# Shaping a minibinder against a DUF3806 domain protein

The target is a DUF3806 domain-containing protein from Micrococcales, possibly a single domain of it. Its site combines a helical surface bearing arginines with loops that offer hydrophobic and acidic side chains.

Target sequence: MGASLQPVVEPLGEDERARIAAALAALGAEGVEVDDLHSLGAGLDRAYASWSEAPEGARPDHAAVVERYALGIGEHLDRHTDLDWQVVTDVFGTDLALTEGFKGSFVVVPHNLVAGRWMRGETGWVEPVVGHIVRRRNRR

Starting 71-residue minibinder: MFEFFRKLNDVYKKYGLSKKVQDKAQEALDTRSLESFEDFKKEIGGLTPEEKEELLEVLGKFFKAFEEENQ

Computed backbone of the complex, before any changes:
Amino acid sequence: MGASLQPVVEPLGEDERARIAAALAALGAEGVEVDDLHSLGAGLDRAYASWSEAPEGARPDHAAVVERYALGIGEHLDRHTDLDWQVVTDVFGTDLALTEGFKGSFVVVPHNLVAGRWMRGETGWVEPVVGHIVRRRNRR
Amino acid sequence: MFEFFRKLNDVYKKYGLSKKVQDKAQEALDTRSLESFEDFKKEIGGLTPEEKEELLEVLGKFFKAFEEENQ
Repeated sequence: MGASLQPVVEPLGEDERARIAAALAALGAEGVEVDDLHSLGAGLDRAYASWSEAPEGARPDHAAVVERYALGIGEHLDRHTDLDWQVVTDVFGTDLALTEGFKGSFVVVPHNLVAGRWMRGETGWVEPVVGHIVRRRNRR
Repeated sequence: MFEFFRKLNDVYKKYGLSKKVQDKAQEALDTRSLESFEDFKKEIGGLTPEEKEELLEVLGKFFKAFEEENQ
């Protein structure tokens, strides 16, 4: 007897809003324009390049960088698509996500977008990957 | 989250899996949609049994949950 595929979708709480606000402030301090996917992509690529310059055993914890860019990308999607920030609990777990709300099942998990590609050492992906979602999900 | 993606990346490297296989796996993880899982299943159809087994061993929690929901 497995968990239901029906996701539980909840609005953001104070902690989630604070995480997003902190990420946006940090991106702003770096000069990254969240409304501009090229700026987000360039910022993430610079962060990866700086992180990878250190010897493997001397690299700083990348979790904060991944969090910052995941939340920045998610905020871009919230602003520029018909997807909205929500906390989603389903058979895969509980995540901050961009969703269609009550009408659909489309979910984007920005931490997975960033973390998976970070671990593969992939760069240059933000504009094409996220831009594709923006073009398909409603222009504002 | 990072340990999961590290294990996944180790399989990609071990078997030299194509960028397309890697991209389809990532798309399934990005969006958690039935369509993206079906696309992933089709994309791995050309892999050897050993390659499929190793890849699905890492992805097993997600793949198993998907199969149970679509039974």

All structures and binding effects here are computed predictions, not measurements. Each design makes replacements in the baseline, meaning the best binder so far.

## F2I and E69N

Q: Binder Phe2, in helix 1, rests against target His62, Ala63, Val66 and Ala115, while Glu69, in helix 5, grazes target Leu5. Is the F2I/E69N variant predicted to bind worse than the baseline?

A: No, it is predicted to bind better, and it becomes the baseline. Ile2 keeps only the His62 contact, Asn69 settles against Leu5, and binder Asn9 gains packing with target Met119. Either replacement could be responsible.

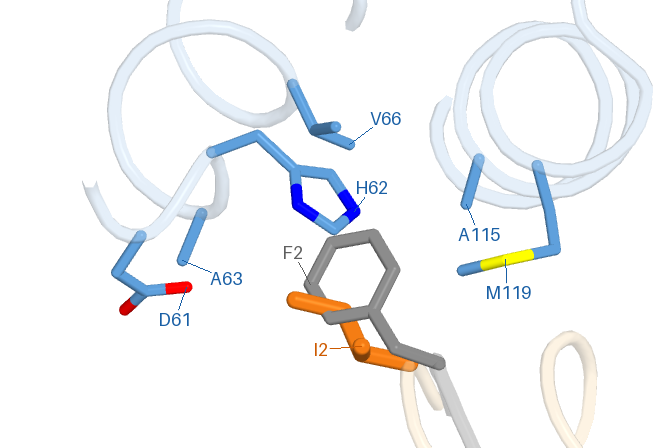
F2I, with the old side chain gray, the new one orange and target residues including His62, Ala63 and Val66 blue. Throughout, dashed lines are the polar contacts of just the one model drawn; a bond that most other predictions lack is treated as absent in the text.

## Q26E and R32N

Q: Binder Gln26, in helix 2, hydrogen-bonds to the target's Asn112 backbone and lies against Gly116 and Arg117. Binder Arg32, in a loop, forms salt bridges with target Asp90 and Asp95. Is Q26E/R32N a weaker or stronger predicted partner?

A: Far weaker, the prediction says, so the baseline stays. No reliable bound arrangement emerges. Glutamate lacks glutamine's hydrogen-bond donor and asparagine lacks arginine's charge, so both are suspects.

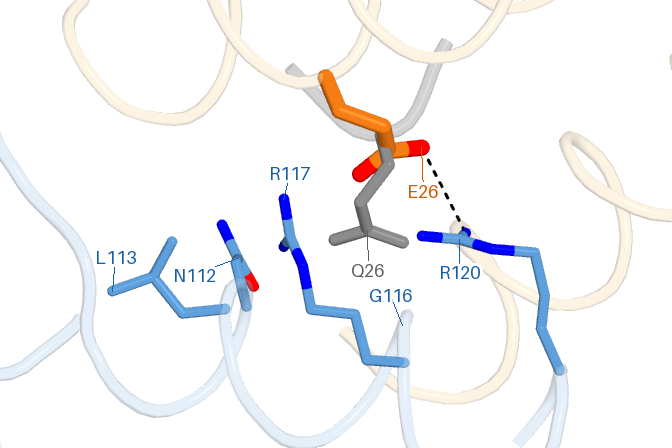
Q26E beside target Asn112, Gly116 and Arg117.

## Q22N and N69E

Q: Binder Gln22, in helix 2, hydrogen-bonds to target Arg120, and Asn69 touches target Leu5. Would Q22N with N69E be expected to mature affinity?

A: No, predicted affinity erodes sharply, and the pair is dropped. The binder's placement becomes uncertain. Since the starting design docks with Glu69, suspicion falls more on the shortened side chain at 22.

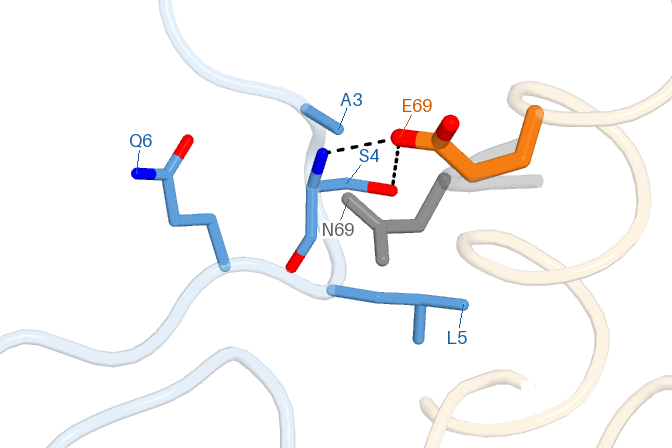
N69E near target Ser4, Leu5 and Gln6.

## R6L and D30Y

Q: Binder Arg6, in helix 1, leans on target Met119. Asp30, ending helix 2, pairs its backbone with target Val109, touches Leu113 and forms a salt bridge with Arg117. Is R6L/D30Y modelled to bind worse than the baseline?

A: Yes, far worse, and neither is kept. The model finds no dependable complex. Tyrosine gives up the charge pairing and may crowd the backbone contact, though R6L could contribute.

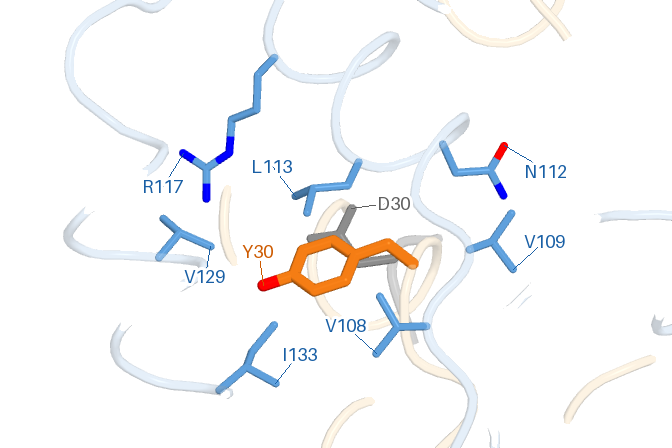
D30Y among target Val109, Leu113 and Arg117.

## N9D and D30R

Q: Binder Asn9, in helix 1, touches target Met119 and hydrogen-bonds to its backbone, while Asp30 pairs with target Arg117. Is N9D/D30R computed to be a weaker or stronger partner?

A: Much weaker, it appears, and the baseline stands. With no trustworthy docking, we can only infer why: Asp9 cannot donate a side-chain hydrogen bond, and Arg30 would face another positive charge.

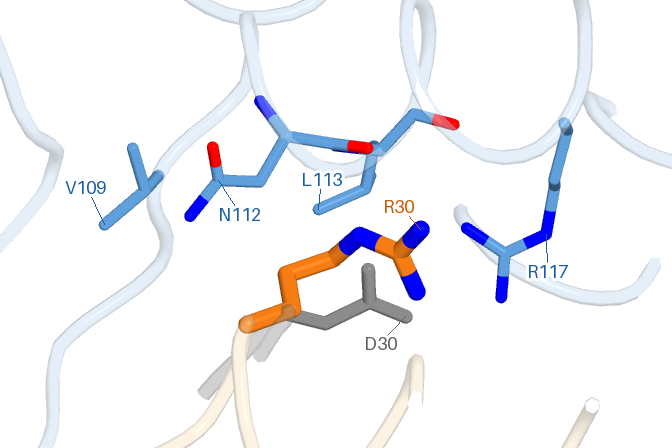
D30R laid onto the earlier design's pose, near target Val109, Leu113 and Arg117.

## F66M

Q: Binder Phe66, in helix 5, has no lasting contact with the target. Would F66M count as an affinity-maturing change in the model?

A: No, predicted affinity stays about flat, and Phe66 remains. Methionine makes no consistent contact either, which probably explains why this hydrophobic exchange matters little.

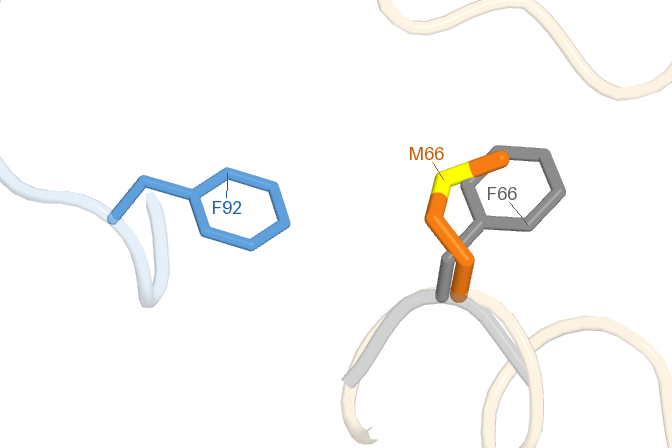
F66M with target Phe92.

## V21L and F62P

Q: Binder Val21, in helix 2, makes no regular target contact, and Phe62, in helix 5, lies against target Phe92. Is V21L/F62P predicted to bind worse than the baseline?

A: No, the prediction is better, and both replacements carry forward. Leu21 stays out of steady contact. Pro62 meets target Val91 and Phe92, and binder Phe37 and Phe63 now reach Phe92 too. Removing a bulky ring may let its neighbours close in, but Leu21 could also help by adjusting the binder's own packing.

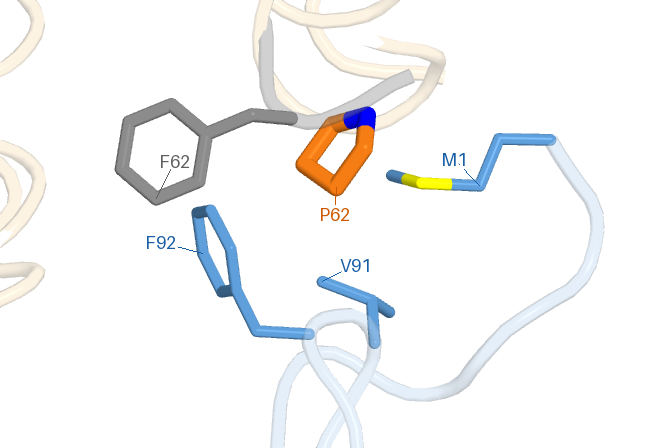
F62P near target Met1, Val91 and Phe92.

## L29Y

Q: Binder Leu29, in helix 2, hydrogen-bonds through its backbone to target Asn112. Is the L29Y variant a weaker or stronger partner in the model?

A: Stronger, by prediction, and it becomes the baseline. Tyr29 keeps the backbone bond and adds packing against target Phe92, while binder Phe63 loses its contact there. The longer aromatic side chain probably covers that ring in a way leucine cannot.

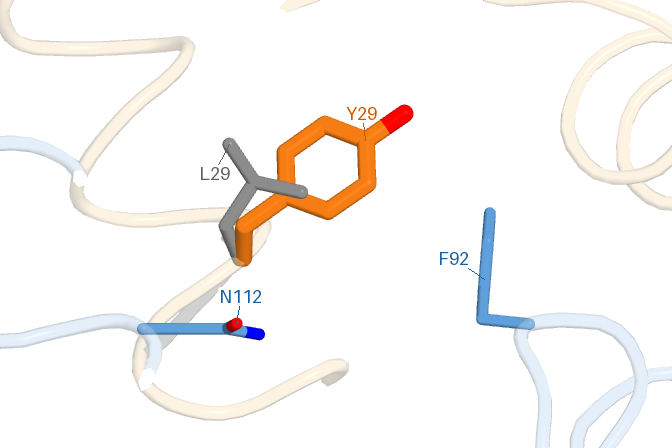
L29Y beside target Phe92 and Asn112.

## R32E

Q: Binder Arg32 lies along target Asp90, Phe92 and Val109, with salt bridges to Asp90 and Asp95. Would R32E be expected to mature affinity?

A: No, computed affinity falls steeply, and Arg32 stays. No convincing complex forms. The likely cause is charge reversal, which turns attraction to the target's aspartates into repulsion.

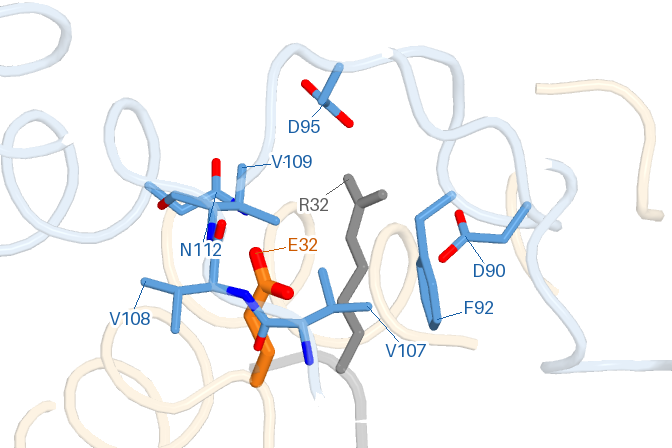
R32E laid onto the earlier design's pose, near target Asp90, Phe92 and Asp95.

## Y29L and N69A

Q: Binder Tyr29 contacts target Phe92 and Asn112, while Asn69 now only brushes target Met1 and Ser4. Is Y29L/N69A predicted to bind worse than the baseline?

A: Yes, worse, and it is set aside. Leu29 keeps the backbone bond but loses Phe92, although binder Phe63 returns to that ring. Ala69 has no stable contact. Losing the tyrosine's packing is the likelier cause.

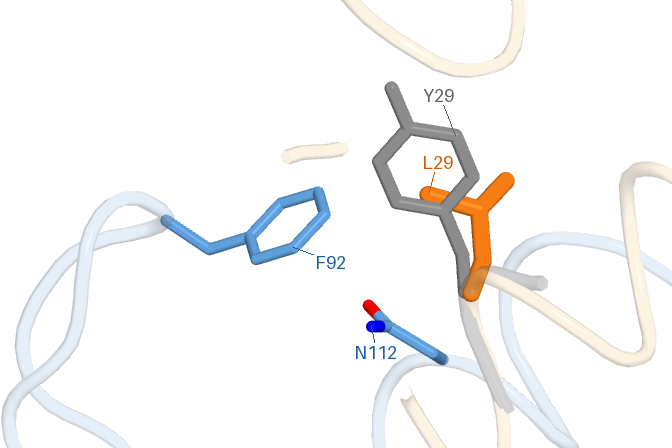
Y29L, from the design with N69A, beside target Phe92 and Asn112.

## Y29L and I44M

Q: Here the replacement of binder Tyr29, which covers target Phe92, comes with one at Ile44, a helix 3 residue without persistent target contact. Is Y29L/I44M a weaker or stronger predicted partner?

A: Weaker, the model suggests, so the baseline holds. Leu29 again misses Phe92, and Met44 gains no steady contact. Binder Phe63 regains Phe92 and binder Thr31 pairs its backbone with target Val107, but these gains apparently do not make up for the tyrosine.

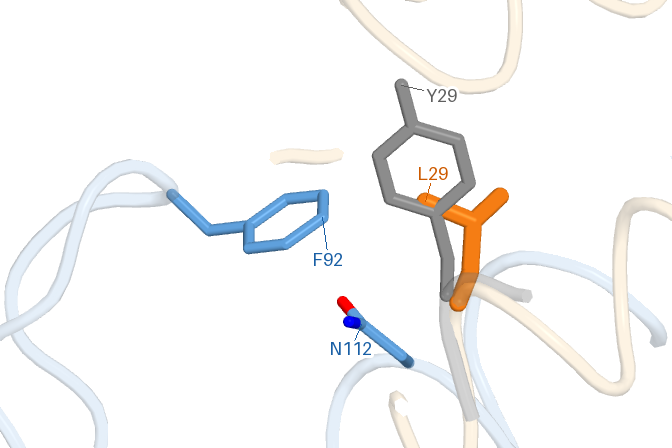
Y29L, from the design with I44M, beside target Phe92 and Asn112.

## N9P and Y29L

Q: Binder Asn9 bonds to the target's Met119 backbone and touches Met119 and Arg120, while Tyr29 rests on target Phe92. Would N9P with Y29L mature the modelled affinity?

A: No, predicted affinity erodes severely, and neither is kept. Pro9 still touches Met119 but loses the hydrogen bond, and Leu29 loses Phe92. Binder Met1 leaves target His111 and Ala115 for Phe92, and Ile2 loses target Val66. A new salt bridge from binder Lys19 to target Glu122 brings no rescue. The drop exceeds those of the other Y29L designs, suggesting that proline adds damage, perhaps by distorting helix 1.

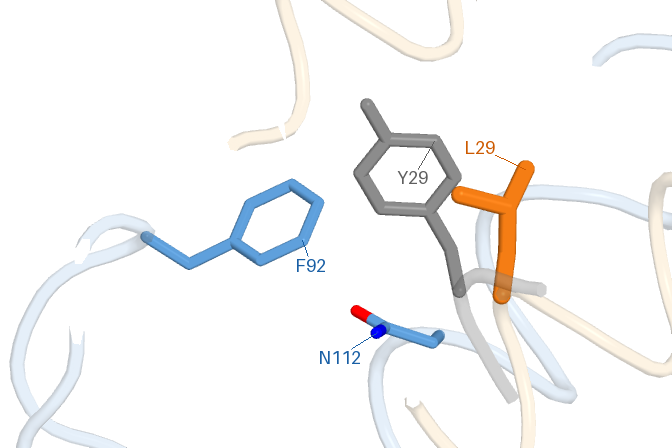
Y29L, from the design with N9P, beside target Phe92 and Asn112.

## F5N

Q: Binder Phe5, in helix 1, sits against target Asn112, Ala115, Gly116 and Met119. Is F5N computed to bind worse than the baseline?

A: Yes, far worse, and Phe5 stays. The binder cannot be placed reliably. The small alanine and glycine probably leave a hollow on the target helix that a broad ring fills and a short polar amide cannot.

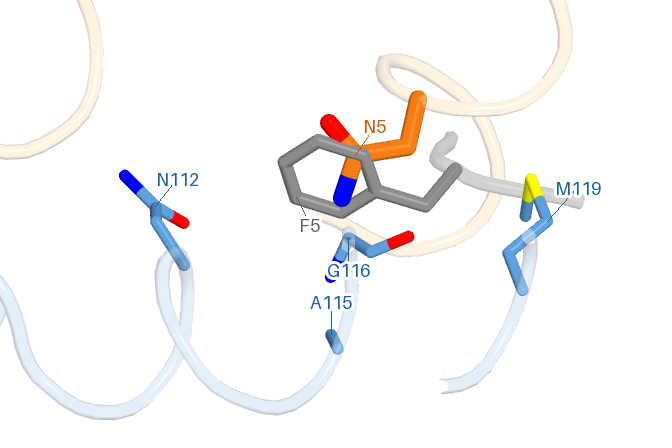
F5N facing target Asn112, Ala115, Gly116 and Met119.

## F5M and N69I

Q: Binder Phe5 covers the surface around target Gly116, and Asn69 skims target Met1 and Ser4. Is F5M/N69I expected to be a weaker or stronger partner?

A: Far weaker, by prediction, and the baseline is unchanged. The bound geometry is unresolved. Methionine is hydrophobic but flexible, so ring shape may matter at position 5, although N69I clouds that inference.

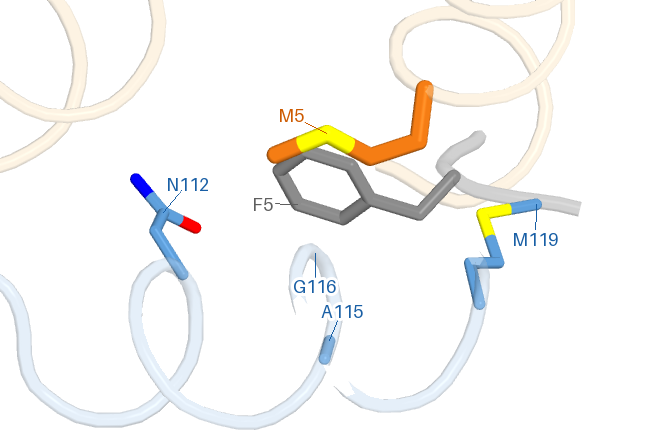
F5M facing target Asn112, Ala115, Gly116 and Met119.

## F5I and R6N

Q: Binder Phe5 and Arg6 both touch target Met119, with the ring extending to Asn112, Ala115 and Gly116. Would F5I with R6N be predicted to mature affinity?

A: No, modelled affinity drops greatly, and both are discarded. No credible docking remains. Branched isoleucine may fit poorly where a flat ring lies, and the shorter Asn6 may lose Met119. This design cannot separate those effects.

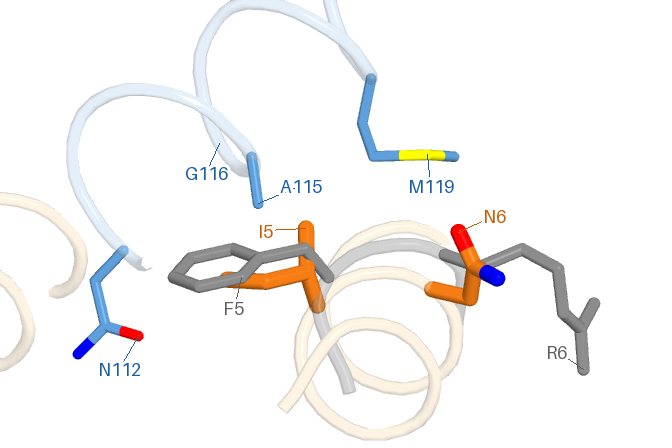
F5I and R6N near target Asn112, Ala115, Gly116 and Met119.

## Q26E and R32Q

Q: Binder Gln26 bonds to the target's Asn112 backbone, and Arg32 pairs with target Asp90 and Asp95. Is Q26E/R32Q modelled to bind worse than the baseline?

A: Yes, far worse, and it is not adopted. The model settles on no clear complex. Glutamine reaches farther than the asparagine tried at 32 but is still uncharged. Both designs also contain Q26E, which could share the blame.

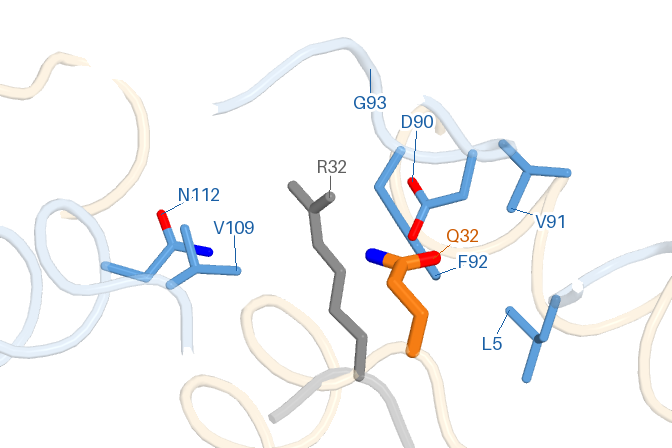
R32Q laid onto the earlier design's pose, near target Asp90, Phe92 and Val109.

## Q22N

Q: Binder Gln22 hydrogen-bonds to target Arg120. Is the variant with Q22N alone a weaker or stronger predicted partner?

A: Much weaker, the prediction indicates, so Gln22 stays. The binder's position is again uncertain. Asparagine offers the same amide on a chain one carbon shorter, so reach seems to matter. This replacement could by itself account for the Q22N/N69E result.

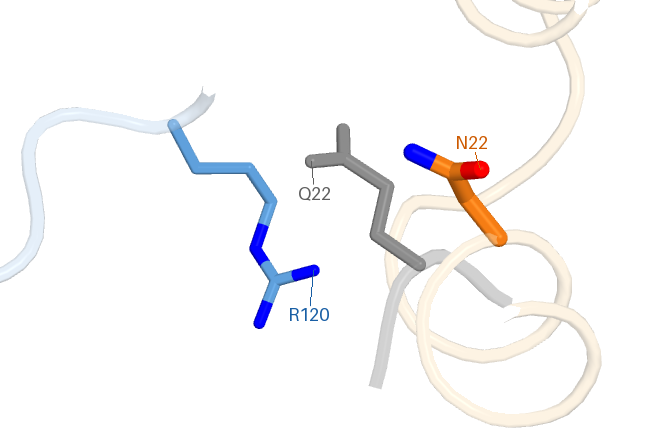
Q22N beside target Arg120.

## Q22W

Q: Now binder Gln22, the hydrogen-bond partner of target Arg120, becomes tryptophan. Would Q22W be expected to mature affinity?

A: No, predicted affinity erodes heavily, and the baseline stays. There is no dependable structure to inspect. Tryptophan is bulky and has no oxygen to accept arginine's hydrogen bond, suggesting that this position needs suitable chemistry as well as reach.

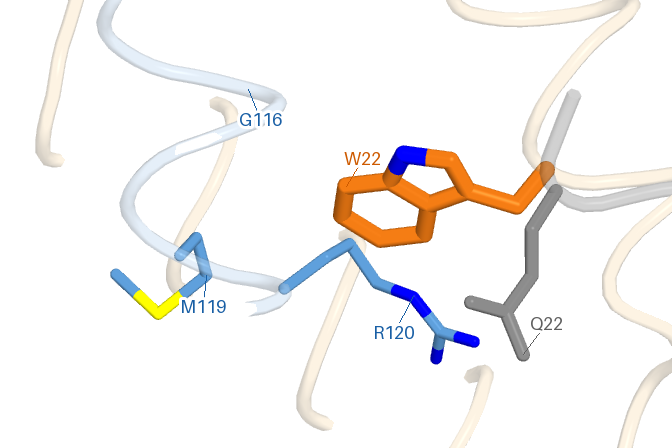
Q22W near target Gly116, Met119 and Arg120.

## Q26L

Q: Binder Gln26 lies across target Gly116 and Arg117 and bonds to the Asn112 backbone. Is Q26L predicted to bind worse than the baseline?

A: Yes, far worse, and Gln26 is retained. No secure binding mode appears. Leucine is similar in size but, like glutamate, lacks a side-chain donor, which points to the hydrogen bond as the important feature.

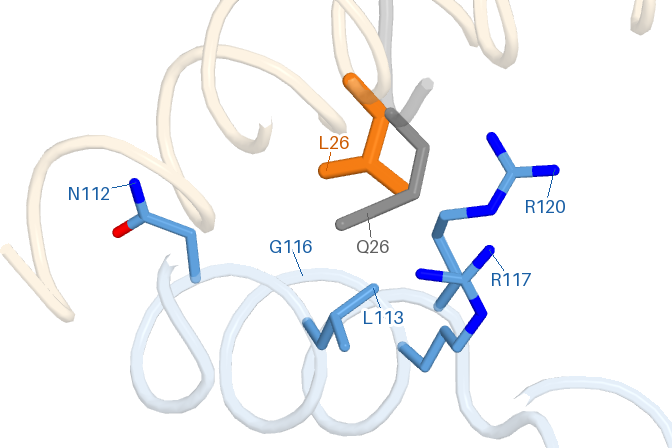
Q26L beside target Asn112, Gly116 and Arg117.

## The resulting binder

The best design overall is the baseline established by L29Y, carrying F2I, V21L, L29Y, F62P and E69N. It is predicted to bind far better than the start, and its interface is modelled with confidence.

Final sequence: MIEFFRKLNDVYKKYGLSKKLQDKAQEAYDTRSLESFEDFKKEIGGLTPEEKEELLEVLGKPFKAFEENNQ

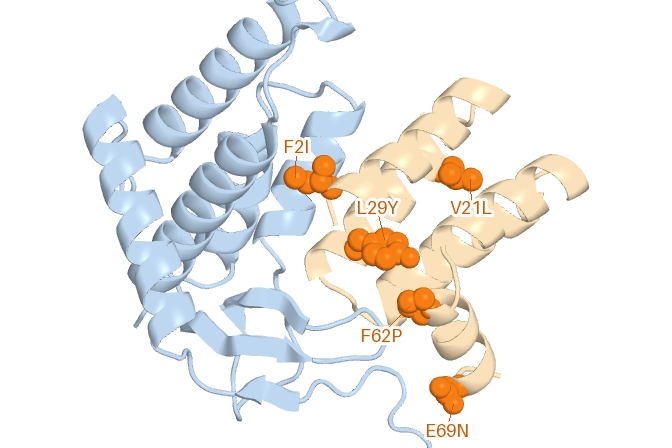
The whole final complex, with the target pale blue, the binder pale orange and side chains that differ from the start as orange spheres.

## What this target wants from a binder

Along the target helix from Asn112 to Arg120, the predictions favor a flat hydrophobic ring and well-placed amides. Binder Phe5 covers target Ala115 and Gly116, Gln22 reaches target Arg120, and Gln26 bonds to the target's Asn112 backbone. Single replacements support each of these. Binder Asn9, bonding to the target's Met119 backbone, and Asp30, facing target Arg117, also look worth keeping, though the evidence comes only from paired replacements.

Around target Phe92, the predictions favor an aromatic tyrosine at binder position 29 and a positive arginine at 32 to meet target Asp90 and Asp95. Binder Ile2 with Asn69, and Leu21 with Pro62, are favored as pairs, with individual contributions unknown.

The predictions argue against shortening Gln22, exchanging Gln22 or Gln26 for a hydrophobic residue, removing the rings at 5 or 29, neutralizing or reversing the charges at 30 and 32, and putting proline at 9 within helix 1.